# A nanobody against bacterial D-aminoacyl-tRNA deacylase

Target, bacterial D-aminoacyl-tRNA deacylase: MRVIVQRVLSASVASGDESAVHIGPGLLVLSGIAPADDQAALGWMCRKVVNLRIFDDEAGRMNRSVKDIGGEILLVSQFTLYSDVSSGNRPGFSGAAGYDIAKPLFEKFHQMVQQEMERPVATGWYGEHMQVALVNDGPVTLIIDSPTRS

Starting nanobody, numbered sequentially: QVQLVESGGGLVQTGGSLRLSCAASGRTSNIIAMGWFRQAPGKEREFVSSIYWSLGTTFYANSVKGRFTISRDNAKNTVYLQMNSLKAEDTAVYYCAATRRARLGPLKEEDVSYWGQGTQVTVSS

In silico complex, binder last:
């Protein structure tokens, strides 16, 4: 499993004519599912995202998690995180799981993140064309890959 | 889009009970919370109760605590409001509401993404 984690002052996602889903200070998490991802990969990533110490403490050091600051999470599916451009300028995405595999695992990941946060976590519309807006706070952006070991 | 359809309103005597239902349909997968607001004639719409869809945590206005119970059936995408010990001041149009906003606490009117058309509840003495 691969995620991009961005520290934000705010973020939103919209699809079609639906009203945008908004969060305040917290994390925008773009997530891609690989075909071999299992509950152990989802669990590891969930704990990693919720416990990342990328928010400042009173001394200005990044020692606080999103949970510590009472922050929000917007979780958005992004299979294009598994891009391969090594053989020309048209990206391949063969490292990403197909829709029928990825959607149930993404939904499970969302529920796991809600359970770990002990609060609701916002999300978009799986598999739809979406507009994502954010104010990155820093900037702070992390690329995280789950371990492939079971 | 999401459609919310209320049912179960009507006329009841003081001390009586009613159960409201709200069925959600359409693109419901990212709904975070659902709840109930009410509007009496000549008054502003006020919060009654809400529930987090996944976590199941409930919230109540002080005026209804101990008398009203909110619940959900996730398989049917439906929330219920069991209203017991009804009083004349409970007379209002009751609106179902849903949000995609993941804010902590009771559902706020400013966060509502979808409203139902309302169902009338009348409590007679």
């Amino acid at each position: 499993m691969r995620v991009i984690v961005q520290r934000v002052l705010s973020a939103s996602v919209a699809s079609g004519d639906e009203s945008a889903v908004h969060i305040g200070p917290g994390l925008l998490v773009l997530s891609g599912i690989a075909p071999a991802d299992d509950q152990a990969a989802l669990g590891w990533m969930c704990r990693k995202v919720v416990n990342l110490r990328i928010f400042d403490d009173e001394a200005g050091r990044m020692n606080r998690s999103v949970k510590d600051i009472g922050g929000e999470i917007l979780l958005v599916s992004q299979f294009t995180l598994y891009s391969d451009v090594s053989s020309g300028n048209r990206p391949g995405f063969s490292g990403a799981a197909g829709y029928d595999i990825a959607k149930p695992l993404f939904e499970k990941f969302h529920q796991m993140v809600q359970q770990e946060m002990e609060r609701p976590v916002a999300t978009g519309w799986y598999g739809e064309h979406m507009q994502v807006a954010l104010v990155n706070d820093g900037p702070v952006t992390l690329i995280i890959d789950s371990p492939t070991r079971s | 889009q999401v459609q919310l359809v209320e049912s179960g309103g009507g006329l009841v005597q003081t001390g009586g009970s009613l159960r409201l239902s709200c069925a959600a349909s359409g693109r419901t997968s990212n709904i975070i919370a659902m709840g109930w607001f009410r509007q009496a004639p000549g008054k502003e719409r006020e919060f009654v109760s809400s529930i987090y869809w996944s976590l199941g945590t409930t919230f109540y206005a002080n005026s209804v605590k101990g008398r009203f119970t909110i619940s959900r059936d996730n398989a049917k995408n439906t929330v219920y409001l069991q209203m017991n010990s009804l009083k004349a001041e409970d007379t209002a149009v009751y609106y179902c509401a849903a949000t995609r906003r993941a804010r902590l606490g009771p559902l706020k009117e400013e966060d509502v993404s979808y409203w139902g058309q309302g169902t009338q509840v009348t409590v007679s003495s």

All structures and binding effects here were predicted by computation, and none was measured.

## Contacts across the three CDRs

The grip of the Ser54Asp + Leu55Asn + Arg100Ser mutant was predicted to loosen greatly. No reliable pose emerged. In the starting CDR2, Ser54 had hydrogen-bonded to target Gln111, and Leu55 had rested on target Arg119 and Pro120. In CDR3, Arg100 had formed a salt bridge with target Glu18 and lain against Val21 and Trp125, which serine was probably too short to reach.

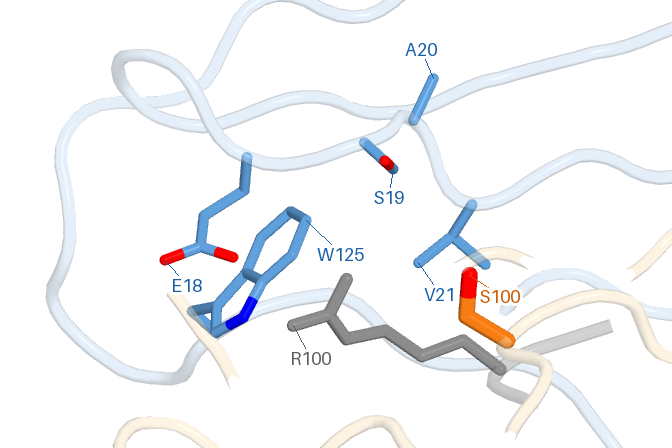
Arg100Ser near target Glu18, Val21 and Trp125, with the old side chain gray, the new one orange and target residues blue. Only one of the repeated predictions is pictured each time, with dashes for its possible hydrogen bonds; a bond that most other predictions lack is treated as absent in the text.

With Ser54Arg + Ala102Val in place, the target was predicted to be engaged far worse than by the starting design. The binder could not be placed with confidence. Its CDR3 Ala102 had nestled against target Pro120, Val121 and Ala122, with a backbone hydrogen bond to Arg119. Branched valine may have crowded that spot, or the long arginine may have disrupted the bond to target Gln111.

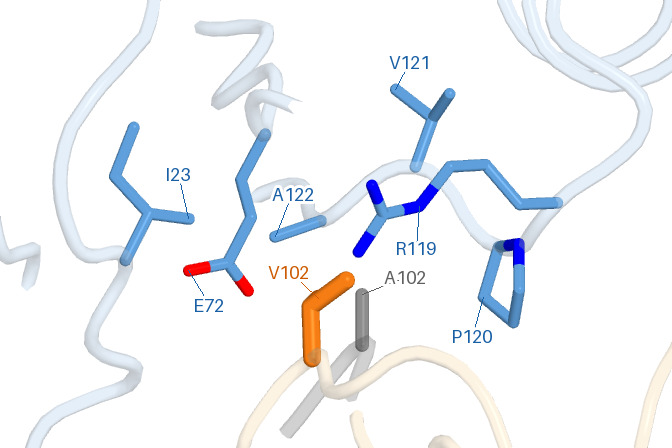
Ala102Val beside target Glu72 and Arg119 to Ala122.

Binding was modelled for Asn30Phe + Tyr52Pro + Tyr114Lys, which hurt it badly. The pose became uncertain. Asn30 in CDR1 had hydrogen-bonded to the backbone of target Thr123 and Gly124, which a phenylalanine side chain cannot do. The mutant also gave up the Tyr52 ring against target Pro120 and the Tyr114 hydrogen bond to target Glu18.

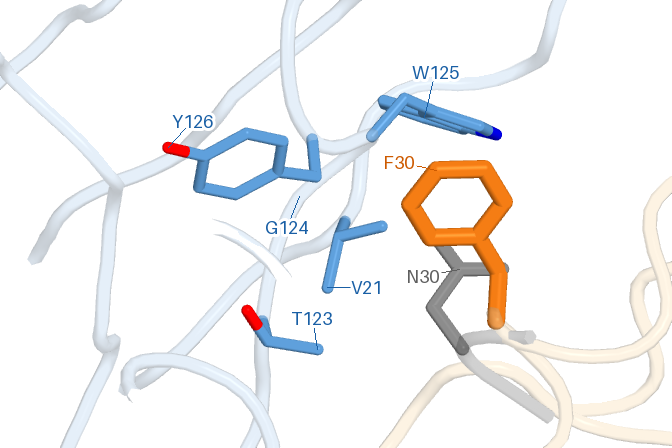
Asn30Phe laid onto the earlier pose, near target Thr123, Gly124 and Trp125.

The prediction was that Tyr52Phe + Ala102Thr + Leu104Met greatly weakened binding. No dependable pose was found. All three original residues had touched the target's Arg119 to Ala122 stretch, with CDR3 Leu104 lying on Arg119. Threonine branches as valine does, again suggesting limited room at binder position 102.

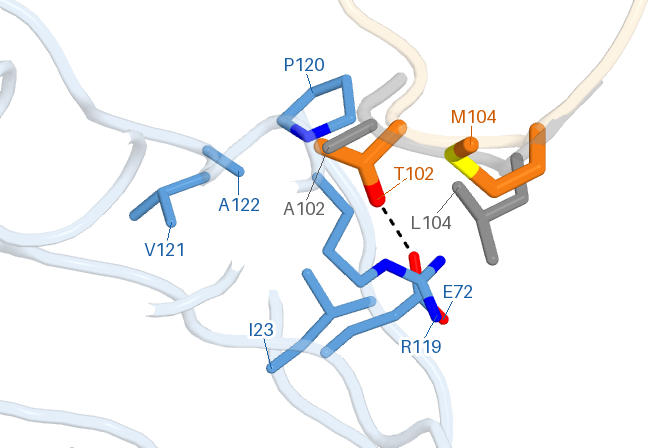
Ala102Thr + Leu104Met beside target Arg119 to Ala122.

The computed grip of the Arg27Ile + Asn30Gly + Arg100Tyr mutant loosened sharply. Its placement was unresolved. Arg27 in CDR1 had paired with target Glu18 and Glu128 and leaned on Trp125. Removing both arginines took away the positive charges facing this acidic patch, a plausible cost alongside the loss of the Asn30 side chain.

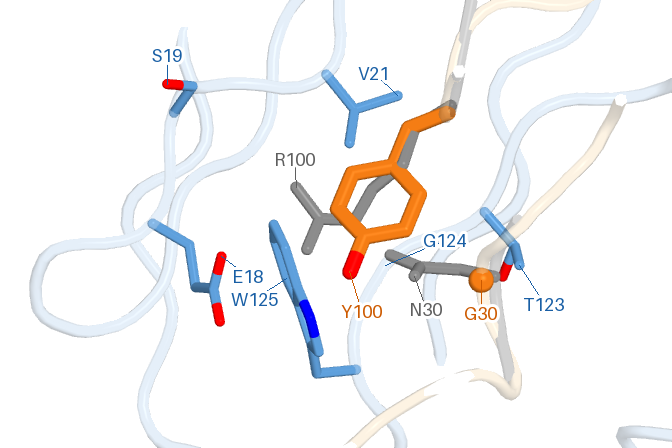
Arg100Tyr + Asn30Gly laid onto the earlier pose, near target Glu18, Val21 and Trp125.

## CDR3 around target His22 and Arg119

With Arg101Gln + Ala102Asn + Leu104Trp, predicted engagement was far poorer than for the starting design. The model settled on no clear pose. Binder Arg101 had formed a salt bridge with target Glu72, and had touched His22 and hydrogen-bonded to its backbone. Glutamine could not keep the salt bridge, and the other two mutations added bulk beside target Arg119.

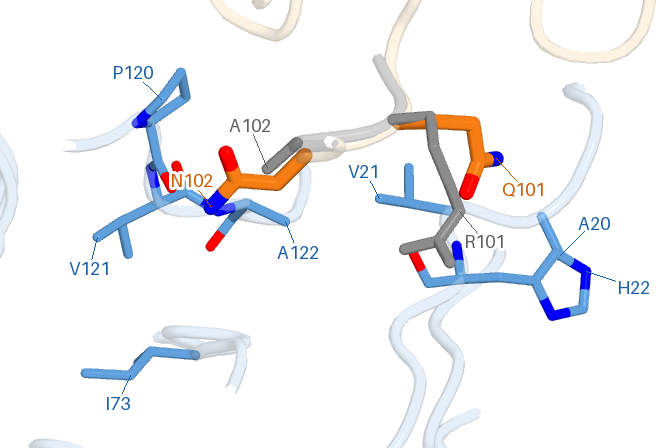
Ala102Asn + Arg101Gln laid onto the earlier pose, near target His22 and Pro120 to Ala122.

Modelling indicated that Arg101Tyr + Leu104Tyr helped binding. Tyr101 still lay against target His22 but lost both of the arginine's polar interactions, so these were evidently dispensable. Tyr104 took over the contact with target Arg119, where a ring can pair well with the flat guanidinium group. Binder Gln1 and Asn30 gained hydrogen bonds, while Ala102 lost its bond to target Arg119. Both mutations were carried forward.

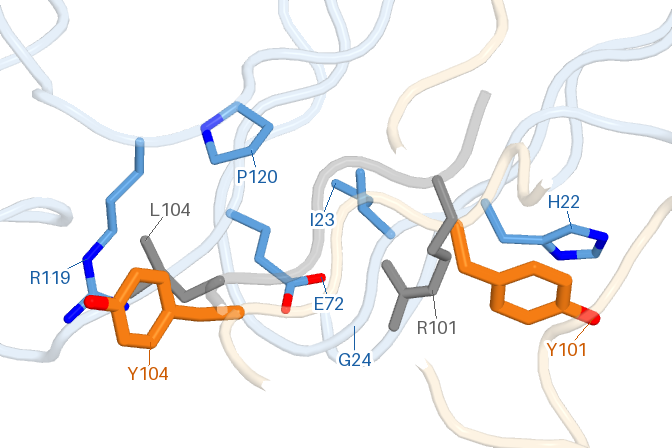
Arg101Tyr + Leu104Tyr near target His22, Glu72 and Arg119.

## Residues around target Pro120 and Trp125

Tyr52Asp + Leu55Phe + Arg103Met was expected to weaken binding greatly relative to the best design so far. No trustworthy pose resulted. Binder Tyr52 and Leu55 had both covered target Pro120, whereas Arg103 had only grazed Glu72. Aspartate was probably a poor partner for the nonpolar proline ring, and phenylalanine may have fitted less well than leucine.

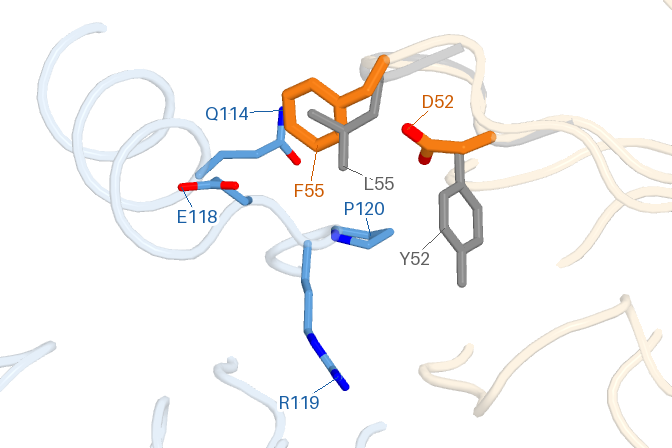
Leu55Phe + Tyr52Asp laid onto the earlier pose, near target Gln114 and Glu118 to Pro120.

The predicted hold of the Ile32Leu + Gly105Ser mutant slackened greatly. In CDR1, Ile32 had touched target Pro120 and Ala122, and leucine kept only Ala122. Neither glycine nor serine at CDR3 position 105 made a lasting contact. So small a change did not explain the size of the drop, though the loop may have needed glycine's flexibility.

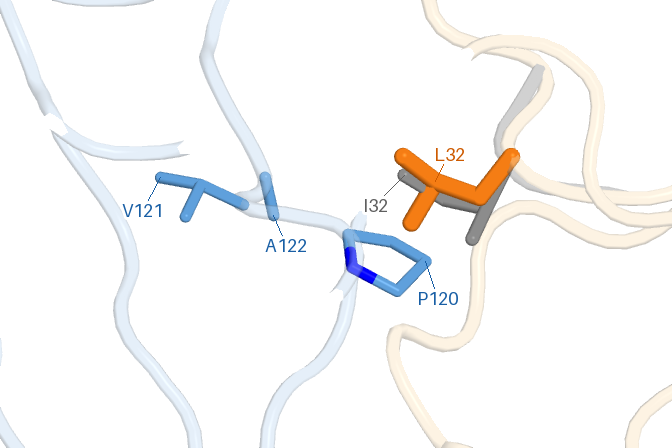
Ile32Leu beside target Pro120, Val121 and Ala122.

With Tyr52Arg + Arg100Gly, the target was modelled as engaged far worse than by the best design so far. The pose was again doubtful. Binder Arg100 had stretched across target Ala20, Val21 and Trp125, pairing with Glu18 and bonding to the Ser19 backbone. Glycine offered no side chain for this, and target Pro120 also lost its tyrosine partner.

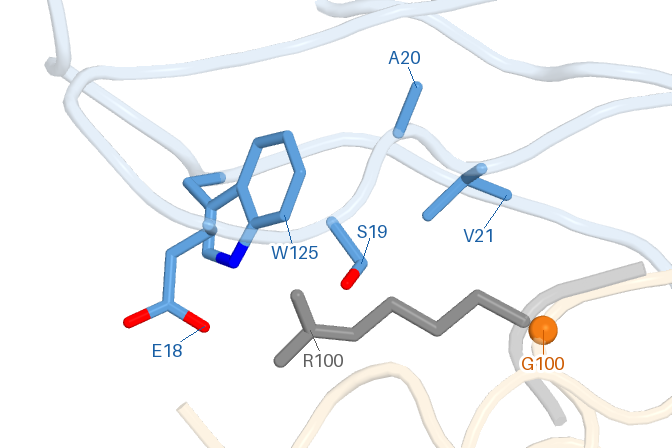
Arg100Gly near target Glu18 to Val21 and Trp125.

Binding was computed for Ile32Leu + Tyr101Ser + Lys108Ser, which improved it. This time Leu32 spanned target Pro120, Val121 and Ala122, and binder Leu55 gained contacts with target Gln115 and Glu118. Ser101 let go of target His22, and CDR3 position 108 had no consistent contact before or after. Leucine was thus tolerated at 32, casting more suspicion on the earlier Gly105Ser. All three mutations were kept.

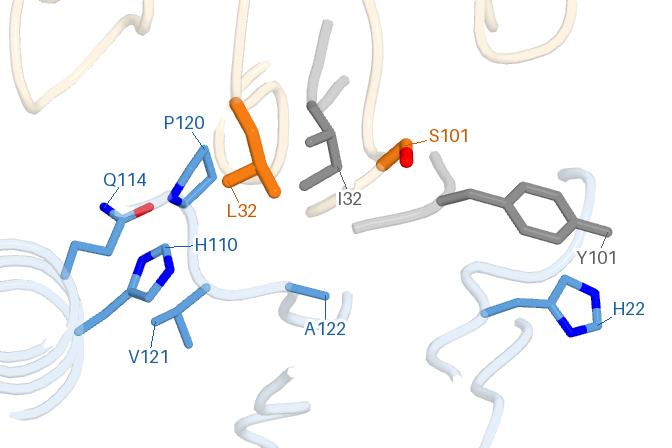
Ile32Leu + Tyr101Ser near target His22 and Pro120 to Ala122.

The model suggested that Asn30Thr + Tyr52Phe + Arg103Glu weakened binding severely. Thr30 touched target Gly124 and Trp125 but lacked asparagine's hydrogen bond to the Gly124 backbone. Phe52 stayed on target Pro120, and Glu103 sat at the fringe near acidic Glu72, possibly repelled by it. Binder Ser54 gained bonds to target Gln115, but Arg100 left target Trp125 and Ala102 left Val121 and Ala122, suggesting a shifted fit.

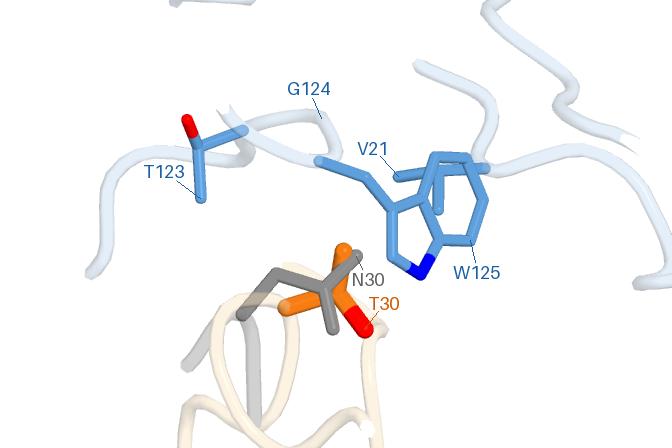
Asn30Thr beside target Thr123, Gly124 and Trp125.

The grip of the Tyr52Arg + Tyr104Phe mutant was predicted to be much looser. It had no convincing pose. The two binder tyrosines had rested on target Pro120 and Arg119, respectively. Position 104 lost only a hydroxyl, so the likelier cause was exchanging the ring at 52 for a positive charge near target Arg119.

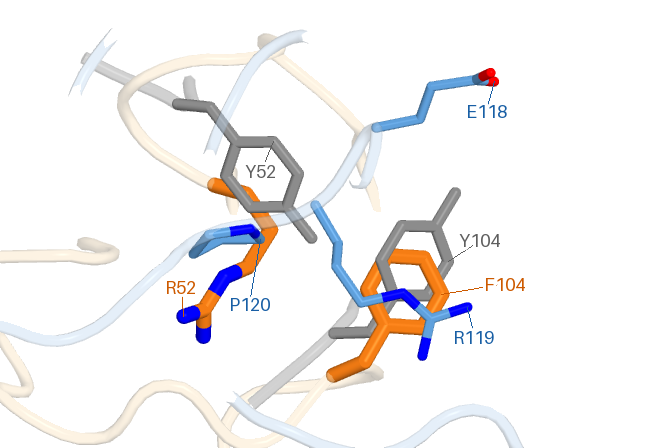
Tyr104Phe + Tyr52Arg beside target Glu118, Arg119 and Pro120.

## The Gln111 helix and the neighbouring loops

With Leu32Val + Ser54Thr + Tyr104Lys in place, predicted engagement was better than for the best design so far. Val32 touched only target Pro120. Where Ser54 had hydrogen-bonded to target Gln111, Thr54 lay against that residue and bonded to Gln114, perhaps helped by its extra methyl group. Lys104 stayed on target Arg119 despite their like charges, so no ring was required there. Binder Ala102 traded contact with target Pro120 for Glu72. All three mutations were carried forward.

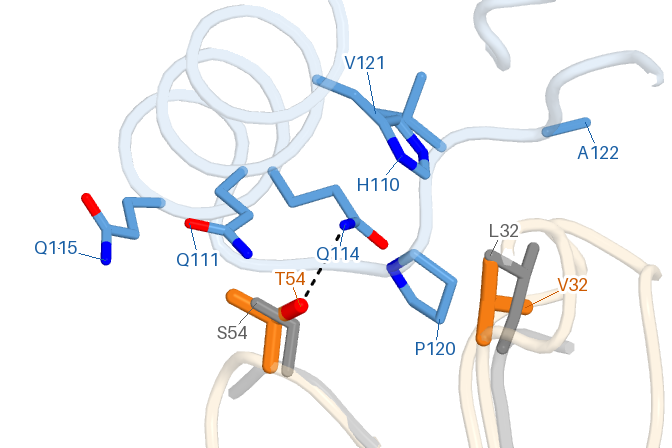
Leu32Val + Ser54Thr near target Gln111, Gln114 and Pro120.

Evaluation of Val32Leu + Thr54Ser + Arg103Val predicted that it hurt binding. Leu32 regained target Val121 and Ala122, but Ser54 only brushed Gln111 and Gln114, and binder Ala102 lost target Glu72. Position 103 remained peripheral. This partial reversal was consistent with Val32 or Thr54 being useful, although Arg103Val prevented a clean comparison.

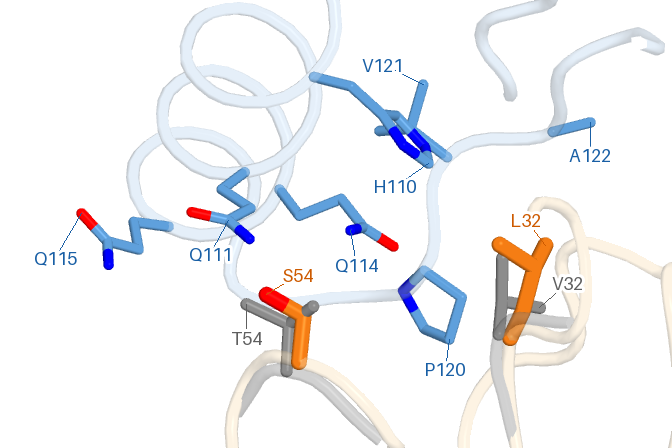
Val32Leu + Thr54Ser near target Gln111, Gln114 and Pro120 to Ala122.

Asn30Gly + Arg100Asn was expected to weaken binding. Gly30 hardly reached target Thr123 and lost the bond to the Gly124 backbone. Asn100 kept target Val21 but lost Trp125 and the bond to the Ser19 backbone, probably because it was too short.

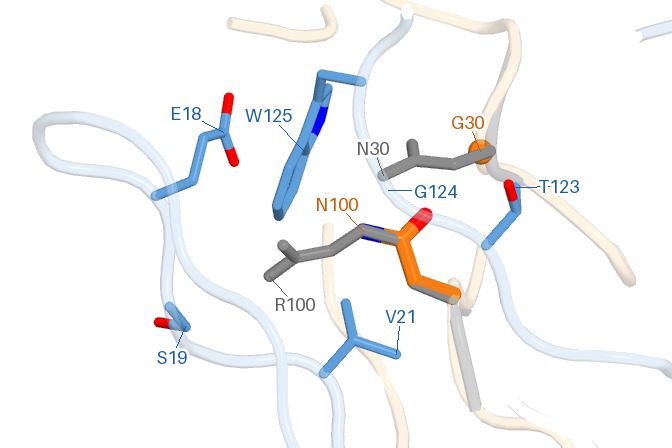
Arg100Asn + Asn30Gly near target Ser19, Val21 and Thr123 to Trp125.

## The interface as a whole

The best design overall carried Ile32Val + Ser54Thr + Arg101Ser + Leu104Lys + Lys108Ser relative to the start. It had a confidently modelled interface and far better predicted binding.

Final nanobody: QVQLVESGGGLVQTGGSLRLSCAASGRTSNIVAMGWFRQAPGKEREFVSSIYWTLGTTFYANSVKGRFTISRDNAKNTVYLQMNSLKAEDTAVYYCAATRSARKGPLSEEDVSYWGQGTQVTVSS

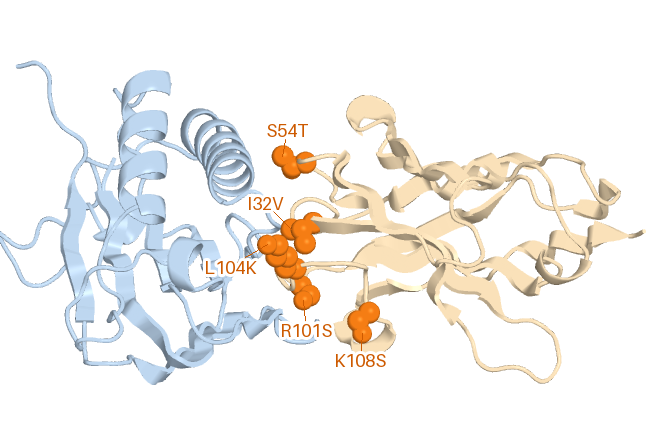
The final complex, with the target pale blue, the binder pale orange and side chains that differ from the start as orange spheres.

The predictions favored close coverage of the target's Arg119 to Ala122 stretch: a compact aliphatic residue at binder position 32, tyrosine at 52, leucine at 55 and a small alanine at 102. Leucine, tyrosine and lysine could each lie on target Arg119 from position 104, while threonine at 54 suited the helix's glutamines.

Around target Glu18 and Trp125, they favored long, positive arginines at binder positions 27 and 100 and a hydrogen-bonding tyrosine at 114, with Asn30 bonding to the target backbone nearby. Position 101 needed no steady contact.

Mutants that enlarged Ala102, put a charge at 54, or replaced Asn30, Tyr52, Arg100 or Gly105 all had poorer predicted binding. Those changes looked best avoided, though each was only ever tested alongside other mutations.